Designing a minibinder for a stage 0 sporulation protein A homolog

The target is a stage 0 sporulation protein A homolog from the Terrabacteria group.

Target sequence: MVRLLIIEDEKAIQSVLYELLTEAGYRVTLANDGLEGLSQFEKQYFSLILLDIMMPKIDGYAVCEIIRKNSDIPIIMLTAMDEEEAQVKAFELQADDYITKPFSLKLVLMRIEAVLRRTKEKVENHNIFISHGIKLDTNRHTVEVNGKEINLTQLEFDILEVFMKHRNQVLTRDNLINQVWGYDFTGDEKAVNIHVMNLRRKLDIDCIQTVRGVGYKFESED

Starting binder sequence: MNLMQIDDDWWAFLFRLKDGSALLVLARESEKGRGKLKAIIRLINANIDEEEFKKLAKEAVEKLKKGEKPTVEEEGSEVEVEVR

Backbone model:
């Protein structure tokens, strides 16, 4: 499930965006100001940030600049736009897009989908797989869950890679054996279940389903 | 938590980076309620305690109120300070 962070101090706007984006299938976290937003960003992985510019304590320009010191996460700015200078500044601070208030709900969804699509295409071209807050980098041989690197055995890593390459496809134990161990496998098929169970435990995310009598499925957020 | 309000309208926040450094972020809320970035101090070591954080933040705000650039030293060298 794709996770969105919404940093917005107006409750009416928060409620509209929360309802819209939750109904569209996103997992939404709300932050009431820029400092709360930075705190949430430090705690969890998000796929995209919606960021209001005009906020107390610290404005959206400052939040965007600070996040960019450490991350290229997609950021869409929300602006009441009175001035061309404000739009230029948002892009100079490396925001990915912006939306003018008052906004169309359809436009919000379209902009989010477009930004997420561009990011996903870039990641796939570098052999990086992202789903459910899991980031698997096949070149670096690393796995992160919600921004924290976790330690998988080589076997657990290979199983996860196969699952993420075959999202929403039911993989039998034989399918997993052939793709992970290869055609020379002489081990116990019950060990496959143990390795999948250990992988599930280490991920601590409900993304791998048992399909009773058949095998396993990695459920796509998309 | 490395967040504090200084006076009624100044805010300080310590944002930790993955390389073990940190940004000490200083912002000021205007009378119209908008918080503007005033300075970023790039600390080499993110493991400062709460008392040191408070001291650095208050000293930096006092300098900024006078129109001066904050100066901070770590291990005998001045750290990078960006003023807005």

All structures and binding outcomes here are computed predictions, not laboratory measurements.

1. Problem: What do the binder mutations L23I and R84Q do to the starting design? Solution: Predicted binding is much weaker. Leu23 originally rests against target Lys69, and Arg84 forms a salt bridge with target Glu65, which neutral glutamine cannot replace. The variant has no reliable modelled placement, and either mutation could be responsible. The starting design remains the current lead.

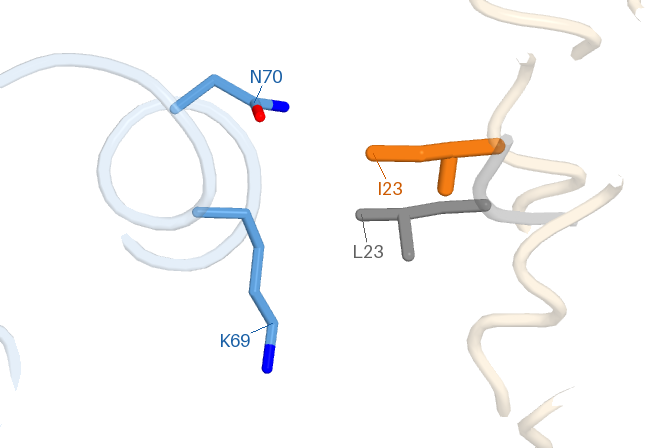
L23I beside target Lys69 and Asn70, with the old side chain gray, the new one orange and target residues blue. Each close-up shows one of several predicted models, with close polar atoms joined by dashes; only those that persist from model to model count as bonds in the text.

2. Problem: How does the current lead fare with F15I and E29D? Solution: Predicted binding is weaker, so both are dropped. Phe15 covers target Leu38, Phe41, Glu42 and Ile66, while Glu29 touches target Pro56 and hydrogen-bonds to the Lys57 backbone. Shorter side chains may not reach as well, but the variant's position is too uncertain to tell.

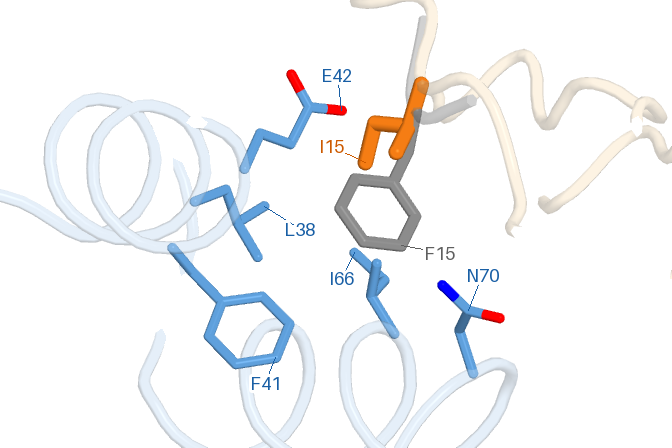
F15I overlaid on the earlier pose, near target Leu38, Phe41, Glu42 and Ile66.

3. Problem: What follows from L23E and R34W? Solution: The pair weakens predicted binding and is discarded. Arg34 lies against target Met54 and Tyr61 and pairs with Asp59, a salt bridge tryptophan cannot make. Glu23 might in principle attract target Lys69, but no dependable complex emerges to show this.

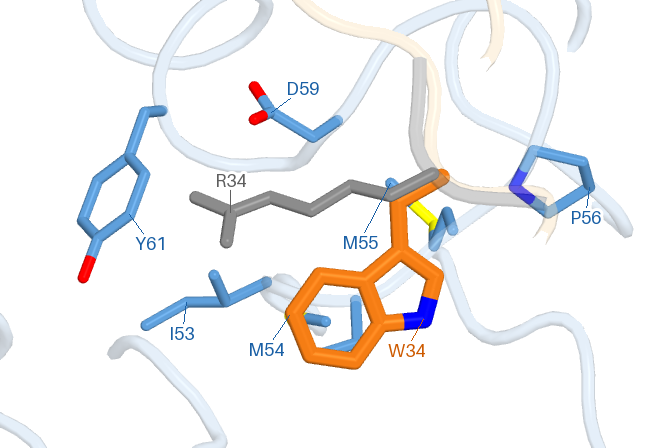
R34W overlaid on the earlier pose, near target Met54, Asp59 and Tyr61.

4. Problem: What does G33M do alone? Solution: Predicted binding is weaker, and glycine stays. Gly33 only grazes target Met55 and Pro56, and the variant cannot be placed with confidence. Contacts explain little here; the binder's backbone may need glycine's flexibility.

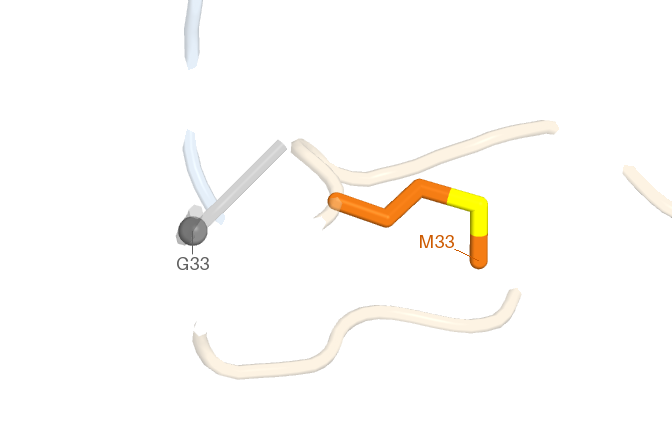
G33M overlaid on the earlier pose, with no target residue close enough to draw.

5. Problem: How do L3I and F15L compare with the current lead? Solution: They give stronger predicted binding, and this variant becomes the current lead. Ile3 keeps the hydrophobic contact with target Leu35. Leu15 retains only Glu42 among phenylalanine's target partners, while binder Phe13 gains target Ser39. The smaller residue may let the strand settle better, though neither mutation is tested alone.

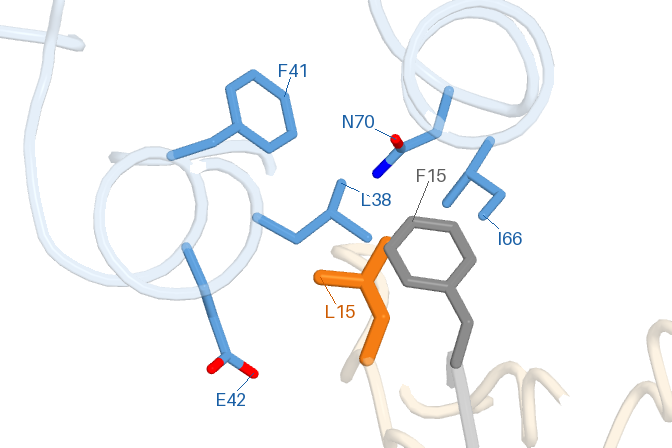
F15L near target Leu38, Phe41, Glu42 and Ile66.

6. Problem: What happens with M1F and L15R? Solution: Predicted binding becomes much weaker, and neither is kept. Position 1 has no persistent contact before or after. Arg15 forms a salt bridge with target Glu42, touches Ile66 and Ile67, and hydrogen-bonds to the Ile66 backbone. However, binder Arg16 loses its backbone hydrogen bond to target Glu42, and binder Phe13 leaves target Ser39. The new contacts may not repay those losses.

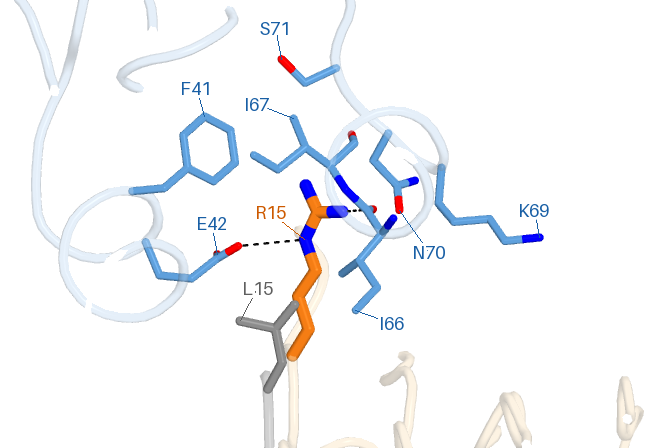
L15R near target Glu42, Ile66 and Ile67.

7. Problem: What is the effect of M1Q, R28K and K36P? Solution: Much weaker predicted binding rules out the set, which has no trustworthy placement. Met1 and Arg28 have no lasting target contacts in the current lead, and Lys36 just brushes target Asp59. Proline lacks a backbone NH and may distort the strand beside binder Gly35, whose backbone bonds to target Met55 and Asp59.

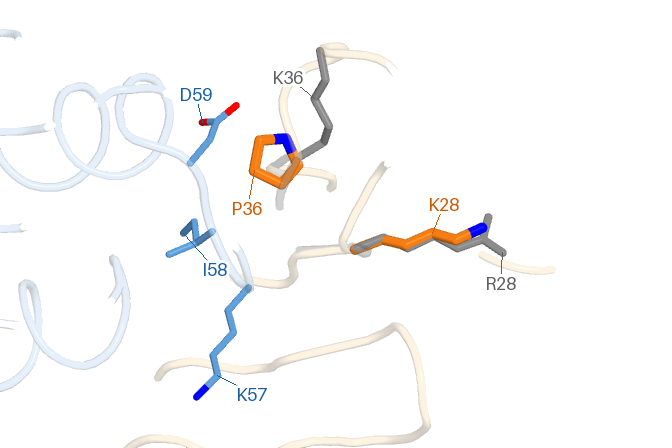
K36P and R28K overlaid on the earlier pose, near target Lys57, Ile58 and Asp59.

8. Problem: What do L17T, E29P and L37S bring? Solution: Predicted binding is far weaker, so the current lead stands. Leu17, Glu29 and Leu37 contact target Asn70, Pro56 and Ala62, respectively. Threonine and serine offer less hydrophobic surface, and proline may disrupt a strand. With no convincing complex, these possibilities cannot be separated.

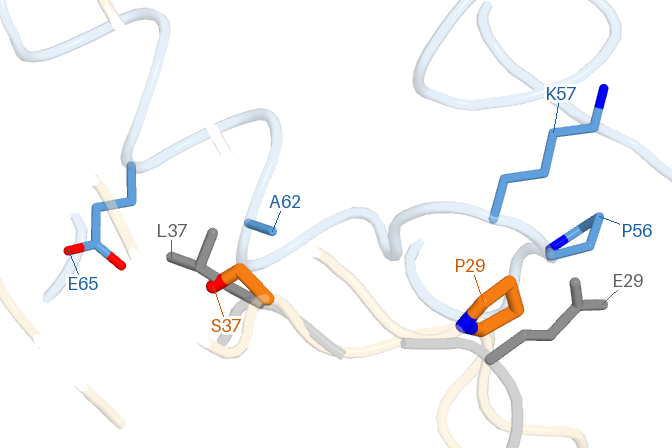
E29P and L37S overlaid on the earlier pose, near target Pro56, Lys57, Ala62 and Glu65.

9. Problem: What does A27S do alone? Solution: It strengthens predicted binding and joins the current lead. Like alanine, Ser27 sits against target Ile58, but it adds a hydrogen bond to the target's Lys57 backbone. A small hydroxyl group probably suits this spot because it satisfies a polar backbone with little extra bulk.

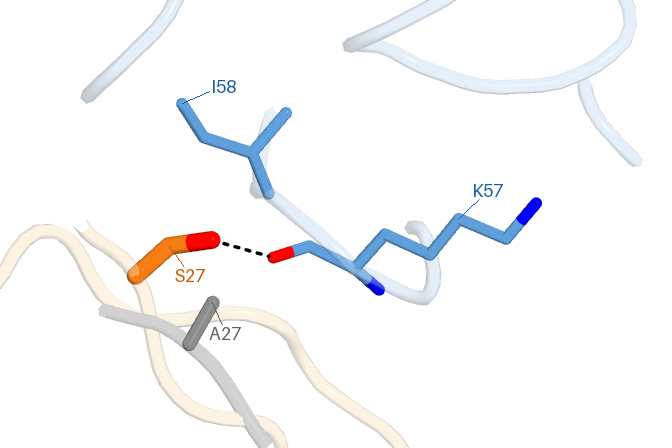
A27S beside target Lys57 and Ile58.

10. Problem: How do L14F, L23M and E29R fare? Solution: Predicted binding is much weaker, and all are dropped. The binder shifts: Phe14 loses a faint contact with target Glu42, Met23 only skims target Ile66 and Lys69, and Arg29 leaves target Pro56, perhaps repelled by Lys57. Binder Trp11 also loses target Leu35. New contacts from binder Phe13 and Leu15 apparently do not compensate.

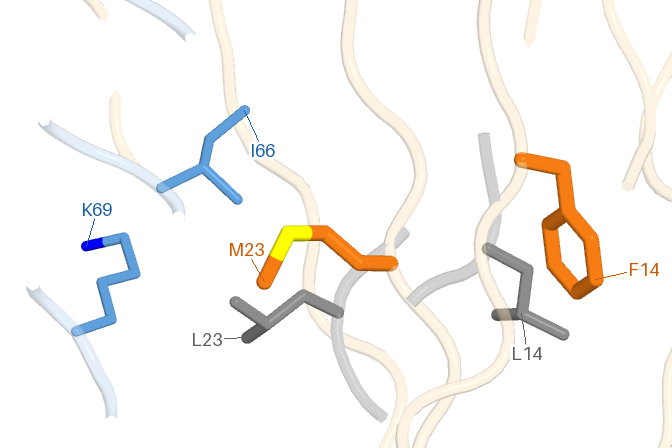
L23M and L14F, with target Ile66 and Lys69.

11. Problem: What results from K36R and I40P? Solution: The pair is rejected, with far weaker predicted binding and no settled placement. Arginine preserves the charge at position 36, near target Asp59. Ile40 leans on target Lys69, and proline could disturb both that contact and the strand, making it the likelier, though unproven, cause.

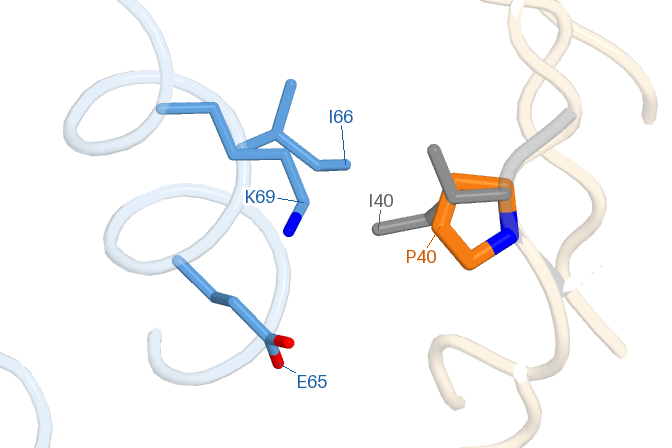
I40P overlaid on the earlier pose, near target Glu65, Ile66 and Lys69.

12. Problem: What do V25I and L37I change? Solution: They make predicted binding much weaker, leaving the current lead unchanged. Ile25 still meets target Ile66, and Ile37 still meets target Ala62. Elsewhere, binder Leu15 trades target Glu42 for Ile66, and binder Arg16 loses its backbone bond to Glu42. Even similar side chains may alter how neighbouring strands sit.

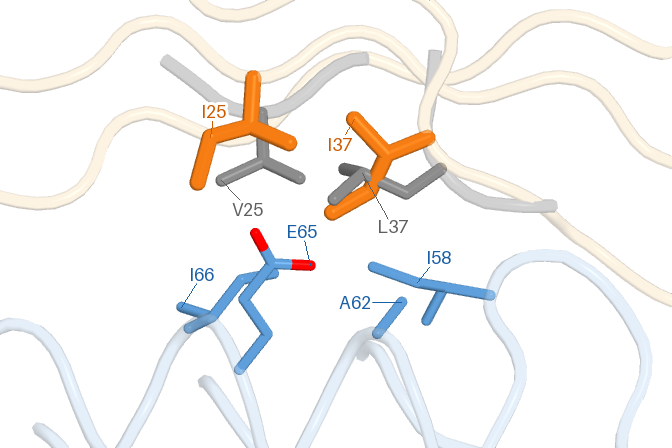
L37I and V25I near target Ile58, Ala62, Glu65 and Ile66.

13. Problem: How do F13G, V25I and R42H perform together? Solution: Predicted binding is stronger, and all enter the current lead. Gly13 gives up target Leu35, Leu38 and Ser39, but binder Met1 now reaches Leu38 and Ser39, perhaps using the vacated space. Its backbone also bonds to target Glu42, which binder Asn2 releases. Ile25 keeps target Ile66. His42 rests on target Lys69, plausibly with less repulsion than arginine. No single mutation can be credited, but Ile25's acceptability here casts suspicion on L37I in trial 12.

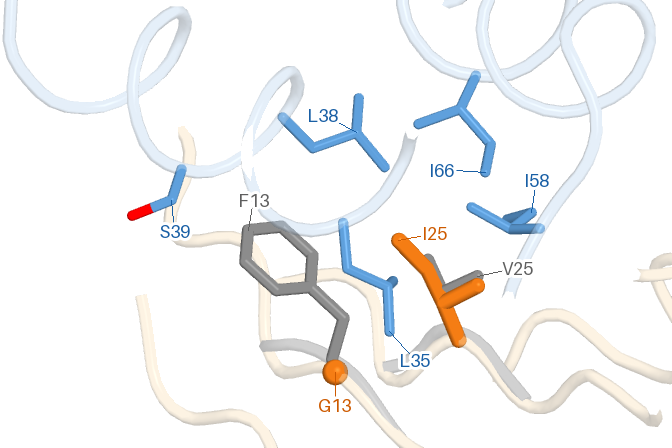
V25I and F13G near target Leu35, Leu38, Ser39, Ile58 and Ile66.

14. Problem: What comes of L14K, R34K and G35Y? Solution: Predicted binding is much weaker, so none is retained. Position 14 stays marginal. Lys34 keeps target Met54 but loses Tyr61 and the Asp59 salt bridge, which binder Lys36 takes up. Tyr35 touches target Pro56, Lys57 and Ile58 but loses the backbone bond to Met55. Its bulk may drive the accompanying shift, which separates binder Glu29 from target Pro56 and Lys57.

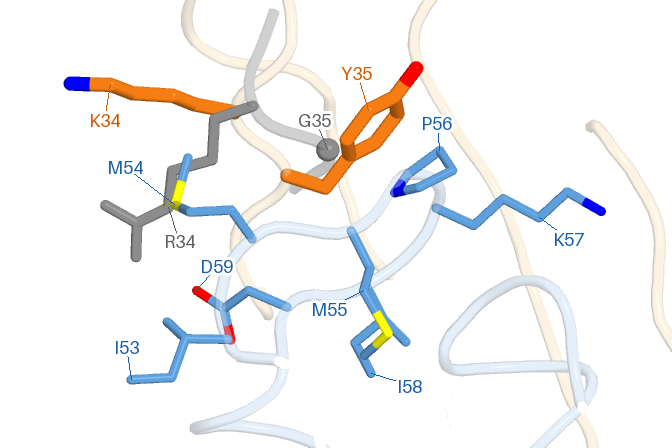
G35Y and R34K beside the target stretch from Ile53 to Asp59.

15. Problem: What happens with G33M and L37F? Solution: Far weaker predicted binding leaves the current lead in place, and the variant's position is unresolved. Methionine at 33 was already unfavorable alone. Phenylalanine may also be too large for Leu37's place against target Ala62, but its effect is not isolated.

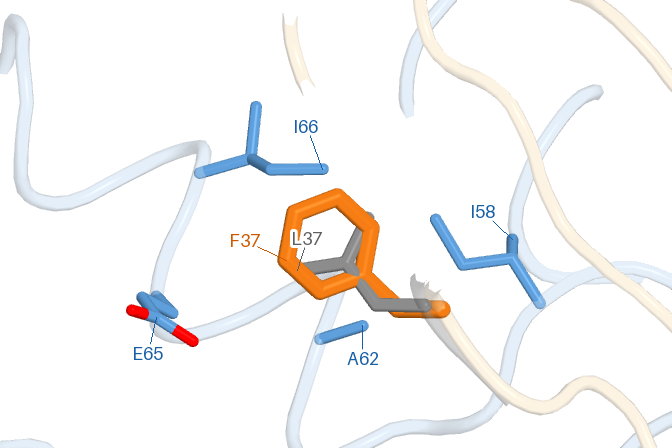
L37F overlaid on the earlier pose, near target Ile58, Ala62, Glu65 and Ile66.

16. Problem: What does L37V do alone? Solution: Predicted binding is weaker, and leucine stays. Val37 keeps target Ala62 and adds Ile58, yet binder Ser27 loses Ile58, and binder Ile40 and His42 lose target Lys69. Valine and isoleucine both branch next to the backbone, so leucine's shape may seat this strand better.

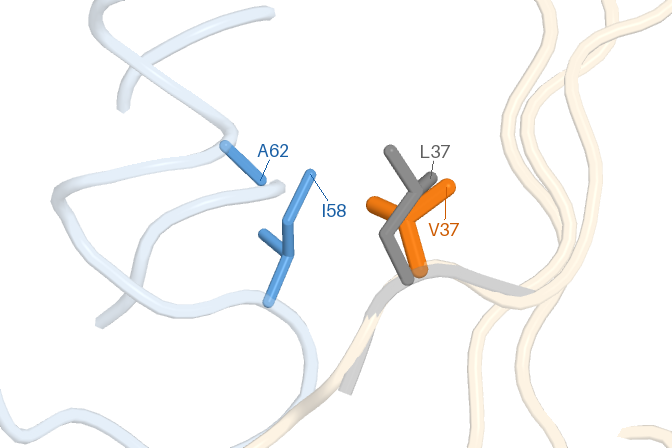
L37V near target Ile58 and Ala62, with the earlier binder overlaid on the new pose.

The best design comes from trial 13 and carries L3I, F13G, F15L, V25I, A27S and R42H. Its predicted binding is much stronger than the starting design's, and its interface is modelled with confidence.

Final binder sequence: MNIMQIDDDWWAGLLRLKDGSALLILSRESEKGRGKLKAIIHLINANIDEEEFKKLAKEAVEKLKKGEKPTVEEEGSEVEVEVR

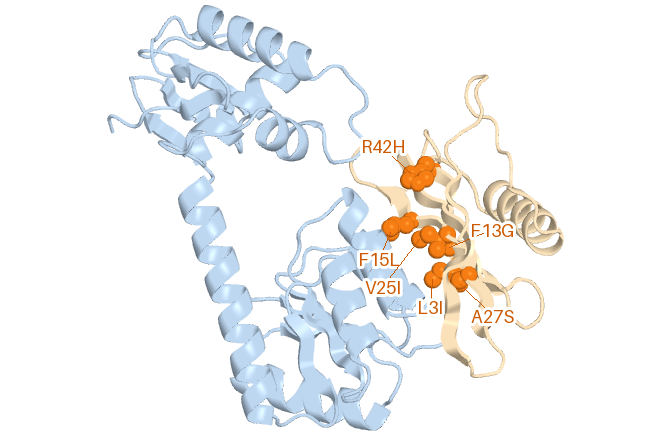
The final complex, with the target pale blue, the binder pale orange and side chains that differ from the start as orange spheres.

Along the target loop from Met54 to Asp59, the predictions favor backbone pairing by binder Gly35, a salt bridge from binder Arg34 to Asp59, and hydrogen bonds from binder Ser27 and Glu29 to the Lys57 backbone. On the neighbouring helices, they favor closely fitted hydrophobic side chains: binder Ile3 and Trp11 on target Leu35, Met1 on Leu38, Ile25 on Ile66, and Leu37 on Ala62. Target Glu42 takes hydrogen bonds from the binder backbone at 1 and 16, with binder Leu15 alongside. Target Lys69 accommodates binder Ile40 and His42, while binder Glu82 and Arg84 pair with target Lys69 and Glu65, respectively.

The predictions most directly disfavor methionine at binder position 33 and valine at 37. Combined mutations also suggest avoiding prolines in the contacting strands, bulk at 35, arginine at 15, and replacements for Leu23, Glu29, Arg34 or Leu37.